The starting design was an 83-residue, mostly helical minibinder modelled against the natural cytotoxicity triggering receptor 2-like protein of Neognathae.

Target sequence: MELRALLLLPLCFPGLQAQSPDSEIRLSEGSTLYIHCPYTAQADYRQQKAWCRVRDGQCDLLVETMYPTQYPYPTRAAKGNVSIVDDPMHGTVSITMTNLQAEDSGTYSCVSRSYSYGYFLLRTLSLIVFK

Starting binder sequence: NDDDGRPMIFTAEQILRVGKRIAKVLLANPGSSDEEIVDRVEREVLAEGVIPKARSARRLTRAGVKKARAALAADPHALDPLQ

The two are predicted to dock like this:
Amino acid sequence: MELRALLLLPLCFPGLQAQSPDSEIRLSEGSTLYIHCPYTAQADYRQQKAWCRVRDGQCDLLVETMYPTQYPYPTRAAKGNVSIVDDPMHGTVSITMTNLQAEDSGTYSCVSRSYSYGYFLLRTLSLIVFK
Amino acid sequence: NDDDGRPMIFTAEQILRVGKRIAKVLLANPGSSDEEIVDRVEREVLAEGVIPKARSARRLTRAGVKKARAALAADPHALDPLQ
């Protein structure tokens, strides 16, 4: 590891280095999307996690977890048909979007909030909801 | 404009390339202020196309310089190059 723990770049951890290629997921209207976004816990477990609709590399925030109070307790949030759970014990973020509609089609990202600069990409996908 | 107020999402590649540039410029210019380092790195990463928007490049670079300075204060070898 070239940088010490205080300057941990995401690429210094195997989980963060393994950002998935863009996925395409096709579901019918009324379906539920379930997504898991793994991350290496040591760098990111203290940071809020979020689910965004992505436009031009920018996050239109759908849900964001509350600030973690104590490791390894999960944090969660929900808004409408979208929910998020961050499980730092297992280093994974879980997203659920229920009752999908065709207008939910788009690009989405699971991200980790950096207090200093914005969001770090954990996983991205293309969602196609067909009638 | 280069930023409409929504947070930028940065990839691991972007963060790594900016971080490597910060380390290089910091170590080459030990007497330079944080602002001087940020100005130089921002210009270089924009010119290379690493970060497409100037405001985003500046925000990430400032965060990186702050972290790099803190790391060097804790360990003089914190920014030694990847081998």

The binder laid the stretch from Pro7 to Phe10 against the target's strands, making backbone hydrogen bonds to target Gly57, Cys59, Tyr119 and Leu121. Within that stretch, Ile9 sat among target Val54, Gln58, Cys59, Val111 and Leu121. Binder Phe10, Arg59 and Leu60 gathered around target Tyr117, and binder Arg6 formed a salt bridge with target Asp60. From the binder's second helix, Ile15 and Leu16 reached target Phe120 and Leu9, respectively. All structures and binding effects here were computed, and none was measured experimentally.

The first variant, p.Asp4Glu, left predicted binding about the same. Binder Asp4, in the first helix, had only grazed target Gln58, and the longer glutamate kept the charge but found no steady partner. The starting design remained the incumbent, the best design so far and the parent of the next variant.

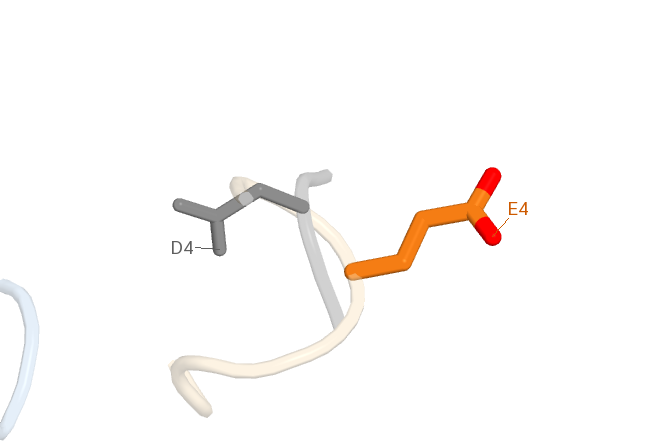
The p.Asp4Glu site, with the old binder laid onto the new pose, the old side chain in gray and the new in orange; target residues, blue in other close-ups, are too distant to appear. These views use one predicted model apiece and draw its polar contacts as dashes; the description keeps to bonds found in a majority of the models.

With p.Phe10Pro/p.Lys24Arg, predicted binding was weaker, and the pair was dropped. The variant could not be placed reliably on the target. Binder Phe10 had leaned on target Tyr117 and made backbone hydrogen bonds with Tyr119 and Leu121, whereas binder Lys24, in the second helix, had no lasting contact. Proline lacks both the aromatic ring and a backbone NH, which made it the likelier cause, although the mutations were not separated.

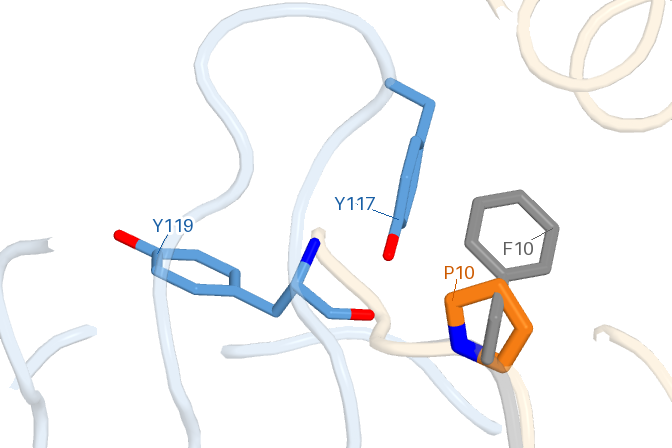
The p.Phe10Pro site with target Tyr117 and Tyr119, the variant superposed on the earlier pose.

The loop mutation p.Met8Phe gave a better predicted binder, which became the incumbent. Binder Met8 had made a backbone hydrogen bond with target Tyr119, while Phe8 only brushed target Gly57, Gln58 and Tyr119. A rigid ring offers a broader packing surface than methionine, but these light contacts did not explain the gain.

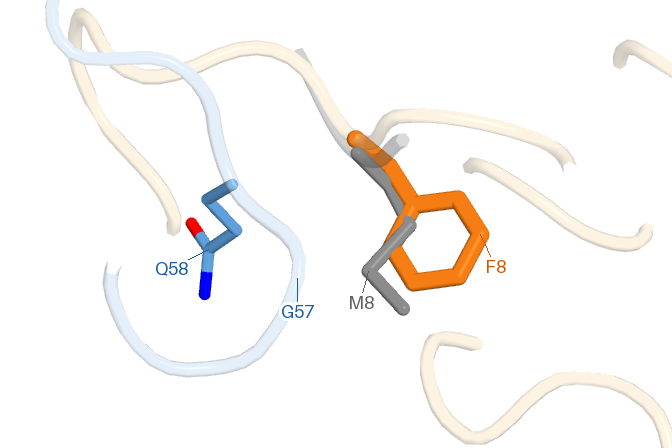
The p.Met8Phe site beside target Gly57 and Gln58.

On that background, p.Lys53Ser made the modelled interaction stronger and was kept. Binder Lys53, in a loop, had skimmed target Gln58, and serine made no steady contact. The pose shifted, however: binder Arg6 gained a hydrogen bond involving backbone with target Gln58, and binder Phe8 settled against that glutamine and formed the backbone bond to target Tyr119. The benefit was probably indirect, arising from how the binder was seated.

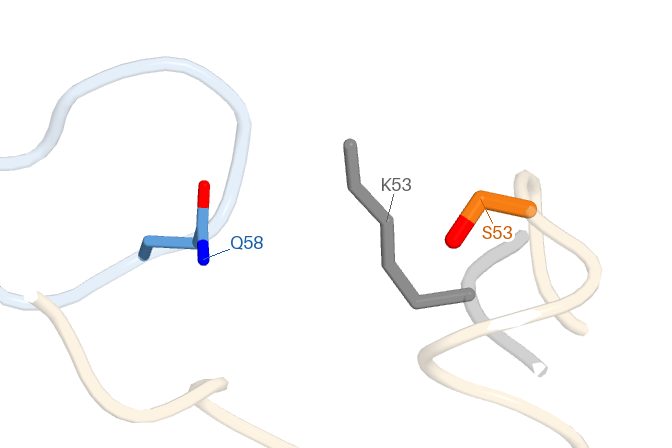
The p.Lys53Ser site with target Gln58.

The variant p.Arg6Glu/p.Lys67Glu was a far poorer predicted binder and was discarded. Binder Arg6 had rested against target Gln58, Cys59 and Asp60, albeit near the like charge of Arg55; in a shifted pose, Glu6 scarcely reached those three. In the binder's fourth helix, Lys67 had grazed target Leu7 and Ser116, whereas Glu67 met target Leu3 and formed a salt bridge with Arg4. Binder Ala63 lost its contact with target Tyr117. Placing a carboxylate near target Asp60 may have cost more than the new salt bridge returned.

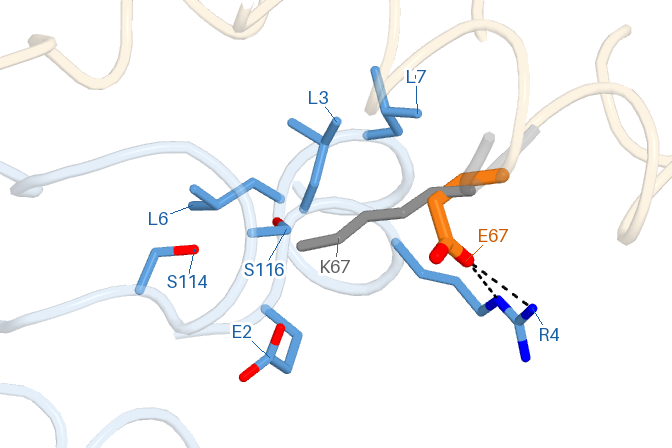
The p.Lys67Glu site with target Glu2, Leu3, Arg4, Leu6, Leu7, Ser114 and Ser116.

The variant p.Pro7Lys/p.Lys67Glu was expected to enhance affinity and took over as incumbent. Binder Lys7 kept proline's backbone hydrogen bond with target Cys59 but not its packing against Tyr119, and binder Glu67 again lay against target Leu3. As the pose moved, binder Leu16 reached target Pro10, and binder Arg6 withdrew from both target Gln58 and the like-charged Arg55. Neither mutation could be credited alone, but the tolerance of Glu67 here pointed to Glu6 as the previous variant's liability.

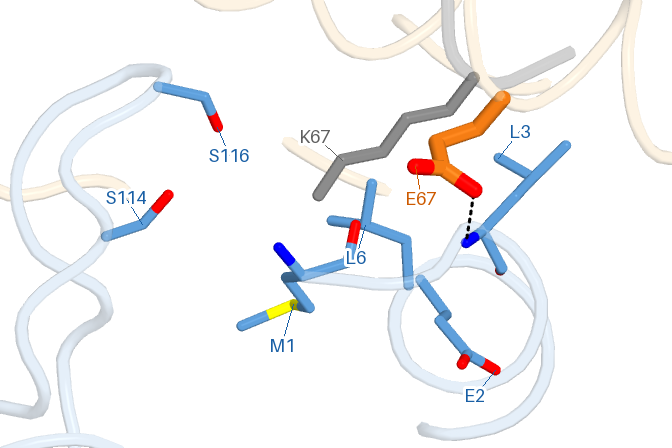
The p.Lys67Glu site with target Met1, Glu2, Leu3, Leu6, Ser114 and Ser116.

Predicted binding was far weaker with p.Ile9Met, so isoleucine stayed. In the binder's loop, methionine still touched target Val54, Cys59 and Leu121 and added Tyr119, but it lost Gln58, Val111 and the backbone hydrogen bond to Gly57. A new contact between binder Leu82 and target Leu8 did not compensate. Since both side chains are hydrophobic, shape probably mattered, with compact, beta-branched isoleucine fitting the site and supporting an extended backbone better than flexible methionine.

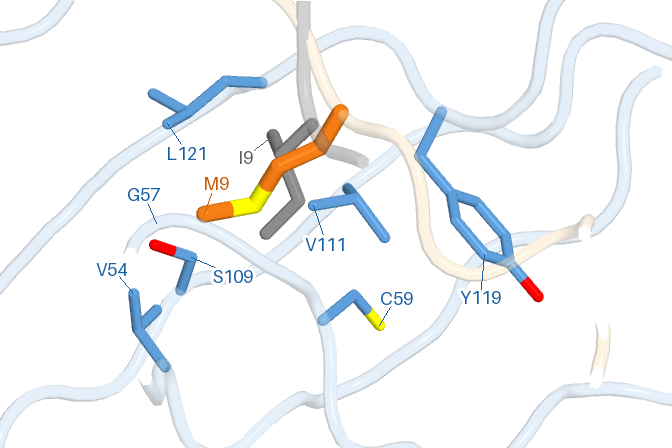
The p.Ile9Met site among target Val54, Gly57, Cys59, Ser109, Val111, Tyr119 and Leu121.

The modelled interaction got stronger with p.Arg6His/p.Gly64Leu, and both mutations were carried forward. Binder Arg6 by now only brushed target Gly118 and Tyr119; histidine did likewise and also grazed target Arg113. Binder Gly64 had made no steady contact, whereas Leu64 reached from the fourth helix to target Leu6. Binder Arg59 gained a hydrogen bond to the backbone of target Tyr117, and binder Leu16 left target Pro10. Leucine's added hydrophobic contact and greater helix propensity offered a plausible explanation, though neither mutation was tried alone.

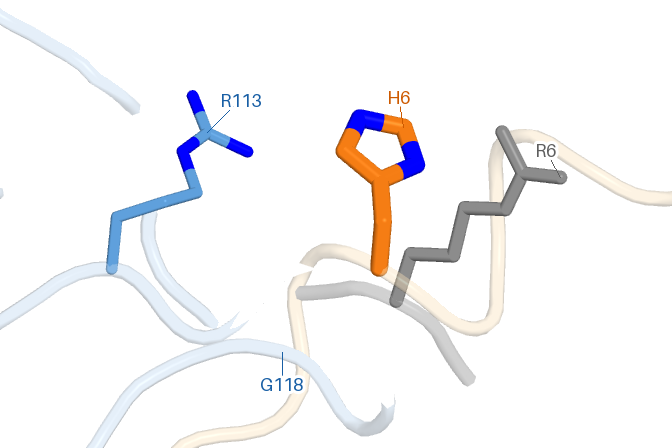
The p.Arg6His site near target Arg113 and Gly118.

The mutation p.Phe8Glu was expected to reduce affinity and was not retained. Binder Glu8 preserved the backbone hydrogen bond to target Tyr119 but gave up the ring's contact with Gln58. Binder Arg59 lost its hydrogen bond to target Tyr117 and binder Glu67 its contact with target Glu2, while binder Leu16 regained target Pro10. A charged, flexible side chain was apparently a poor substitute for a flat, nonpolar one.

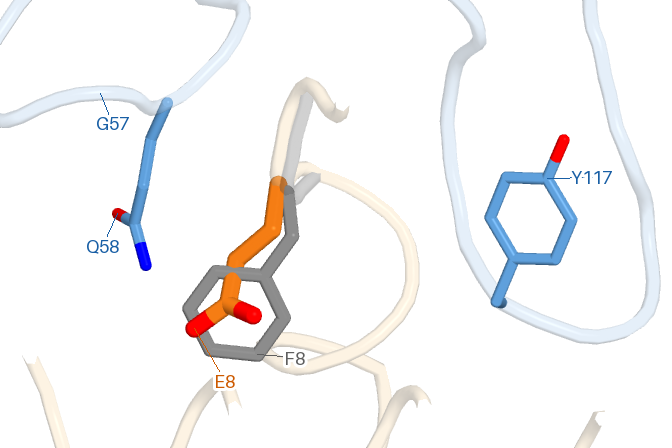
The p.Phe8Glu site with target Gly57, Gln58 and Tyr117.

At the same position, p.Phe8His produced a poorer predicted binder than the incumbent. Again the backbone bond to target Tyr119 survived, while the packing against target Gln58 and the hydrogen bond from binder Arg59 to target Tyr117 disappeared. Binder Ala12 picked up target Gln19. Histidine is smaller and more polar, so aromatic character alone seemed insufficient, and Phe8 stayed.

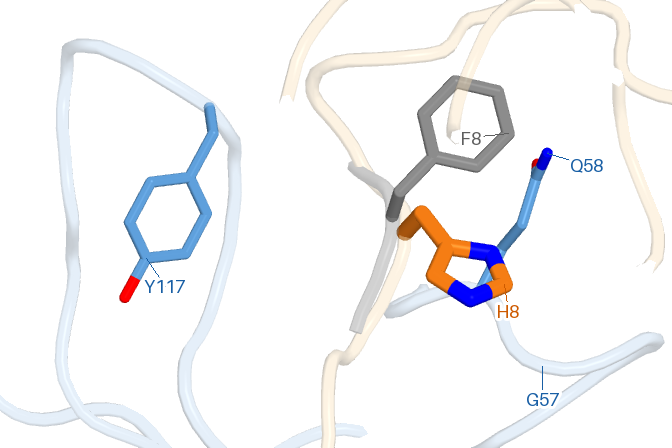
The p.Phe8His site with target Gly57, Gln58 and Tyr117.

Predicted binding was essentially unchanged by p.Leu16Phe, and the incumbent stood. This residue of the binder's second helix exchanged its contact with target Leu9 for one with target Phe13. One hydrophobic contact presumably replaced another of similar worth.

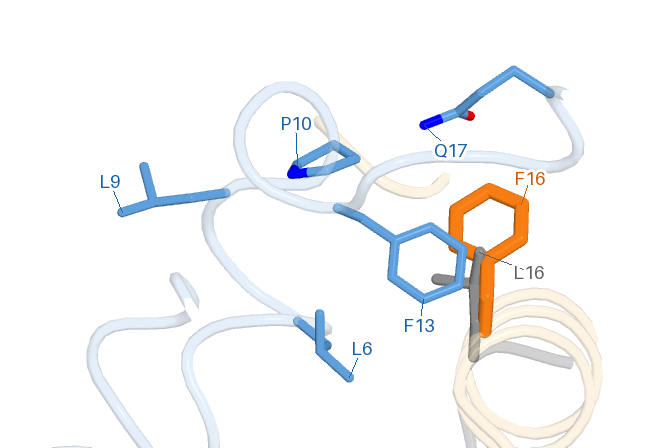
The p.Leu16Phe site with target Leu6, Leu9, Pro10, Phe13 and Gln17.

With p.Gly19Pro/p.Pro52Ala, the modelled interaction became much weaker, and neither mutation was kept. No dependable pose emerged. Binder Gly19 had lightly touched target Leu6, and binder Pro52, in a loop, had no steady partner, so lost contacts explained little. A proline within the second helix could have distorted the binder itself, although removing the loop proline may also have contributed.

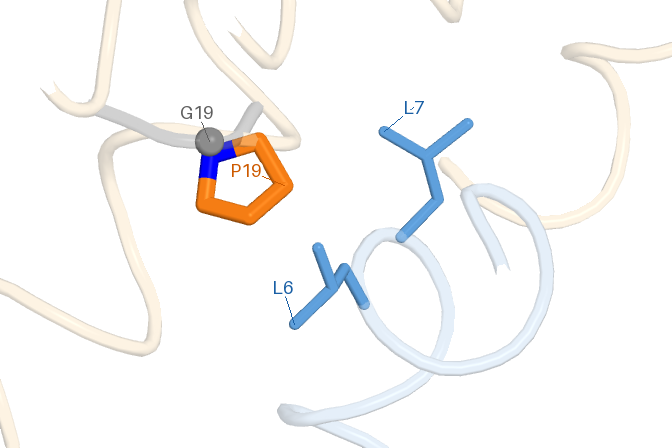
The p.Gly19Pro site beside target Leu6 and Leu7.

The variant p.Glu13Ser was neither a better nor a poorer predicted binder and was set aside. Binder Glu13, in the second helix, had just reached target Gln17 and Gln19, and serine made no lasting contact. Elsewhere, binder Glu67 gained a hydrogen bond to target Ser116 as binder Arg59 lost its bond to target Tyr117. The glutamate at position 13 seemed to contribute little.

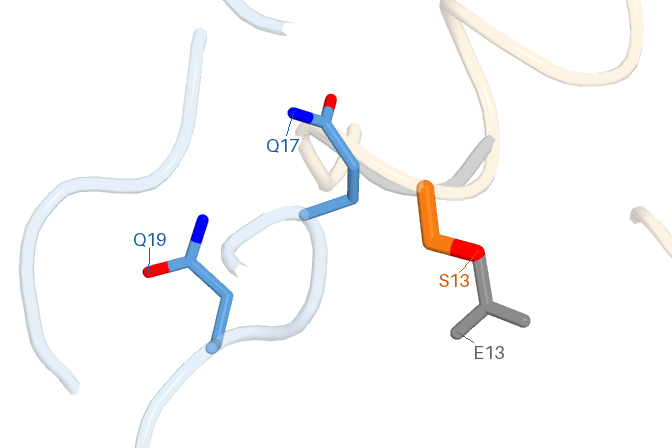
The p.Glu13Ser site with target Gln17 and Gln19.

In the fourth helix, p.Leu60Trp was expected to reduce affinity sharply, and leucine was retained. Tryptophan still lay against target Tyr117, but the pose shifted. Binder Phe10 and Ile15 both lost that tyrosine, and binder Ala12 lost target Phe120. New contacts from binder Phe10, Thr11 and Leu16 to target Phe120, Leu121 and Pro10, respectively, did not make up for it. The bulky indole probably disrupted the close fit of several side chains around one ring.

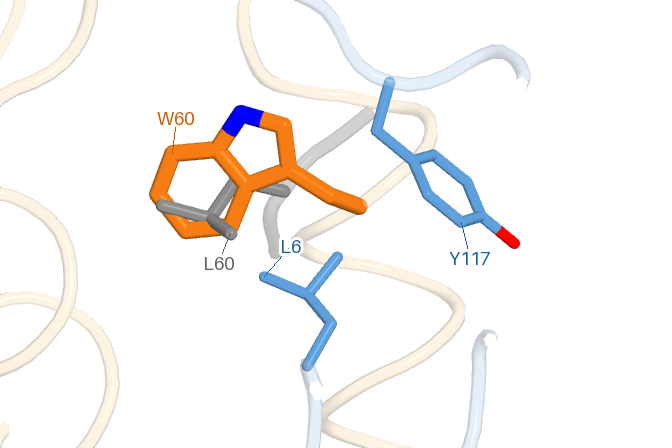
The p.Leu60Trp site with target Leu6 and Tyr117, the old binder laid onto the new pose.

For p.Ile9Phe/p.Leu16Ile, predicted binding was far weaker, leaving the incumbent in place. There was no trustworthy pose from which to read new contacts. Binder Leu16, which lay against target Leu9, had already tolerated one replacement, while binder Ile9 had not. A phenyl ring too large for the site between target Val54, Val111 and Leu121 was therefore the likelier, though unproven, cause.

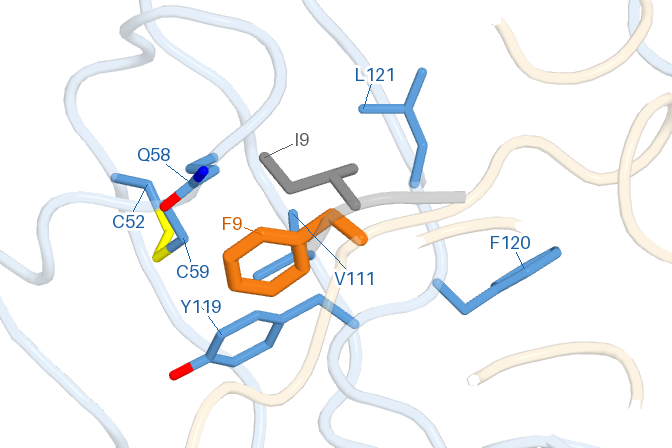
The p.Ile9Phe site with target Cys52, Gln58, Cys59, Val111, Tyr119, Phe120 and Leu121, the variant superposed on the earlier pose.

The pair p.Ile9Glu/p.Phe10Met gave a much poorer predicted binder and was rejected. Its position on the target was likewise uncertain. In the incumbent's pose, glutamate would have put a charge into the hydrophobic site of binder Ile9, and methionine would have removed the ring resting on target Tyr117. Either or both could have been responsible.

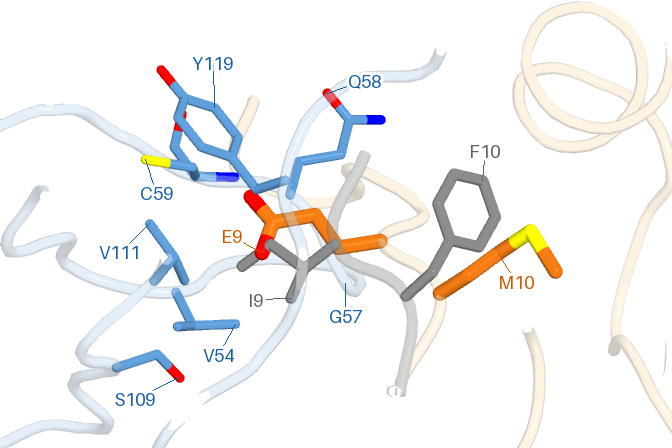
The p.Ile9Glu/p.Phe10Met sites with target Val54, Gly57, Gln58, Cys59, Ser109, Val111 and Tyr119, the variant superposed on the earlier pose.

The best design overall thus carried p.Arg6His/p.Pro7Lys/p.Met8Phe/p.Lys53Ser/p.Gly64Leu/p.Lys67Glu. Its predicted binding was far stronger than that of the starting design, and its interface was modelled with confidence.

Final binder sequence: NDDDGHKFIFTAEQILRVGKRIAKVLLANPGSSDEEIVDRVEREVLAEGVIPSARSARRLTRALVKEARAALAADPHALDPLQ

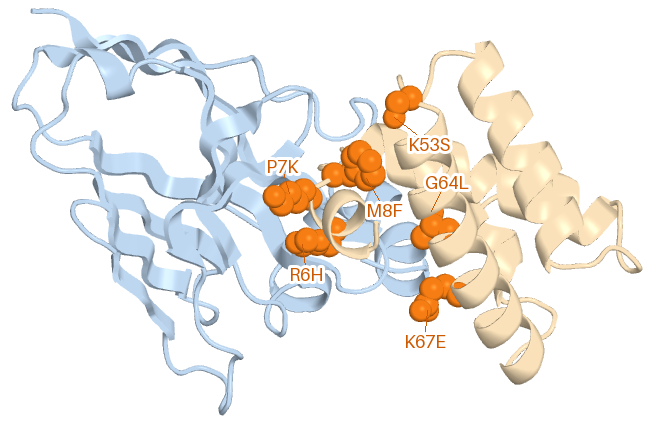
The whole final complex, with the target in pale blue, the binder in pale orange and side chains that differ from the start as orange spheres.

Against this target, the predictions favored a binder whose residues 7 to 10 paired through their backbone with target Gly57, Cys59, Tyr119 and Leu121. They preferred phenylalanine at binder position 8, against target Gln58, and isoleucine at 9, in the hydrophobic site formed by target Val54, Cys59, Val111 and Leu121. In the favored arrangement, binder Phe10, Ile15, Arg59, Leu60 and Ala63 enclosed target Tyr117, and binder Ala12 and Ile15 covered target Phe120. Nonpolar binder side chains at 16, 64 and 82 met the target's N-terminal helix, with leucine or phenylalanine serving at 16. Binder Ser53 was preferred to lysine, while His6, Lys7, Leu64 and Glu67 were supported only in pairs.

The predictions disfavored methionine at binder position 9, polar replacements at 8 and the bulk of tryptophan at 60. On the less certain evidence of double mutations, they also argued against a ring or a charge at 9, losing phenylalanine at 10, an acid at 6 and a proline within the second helix.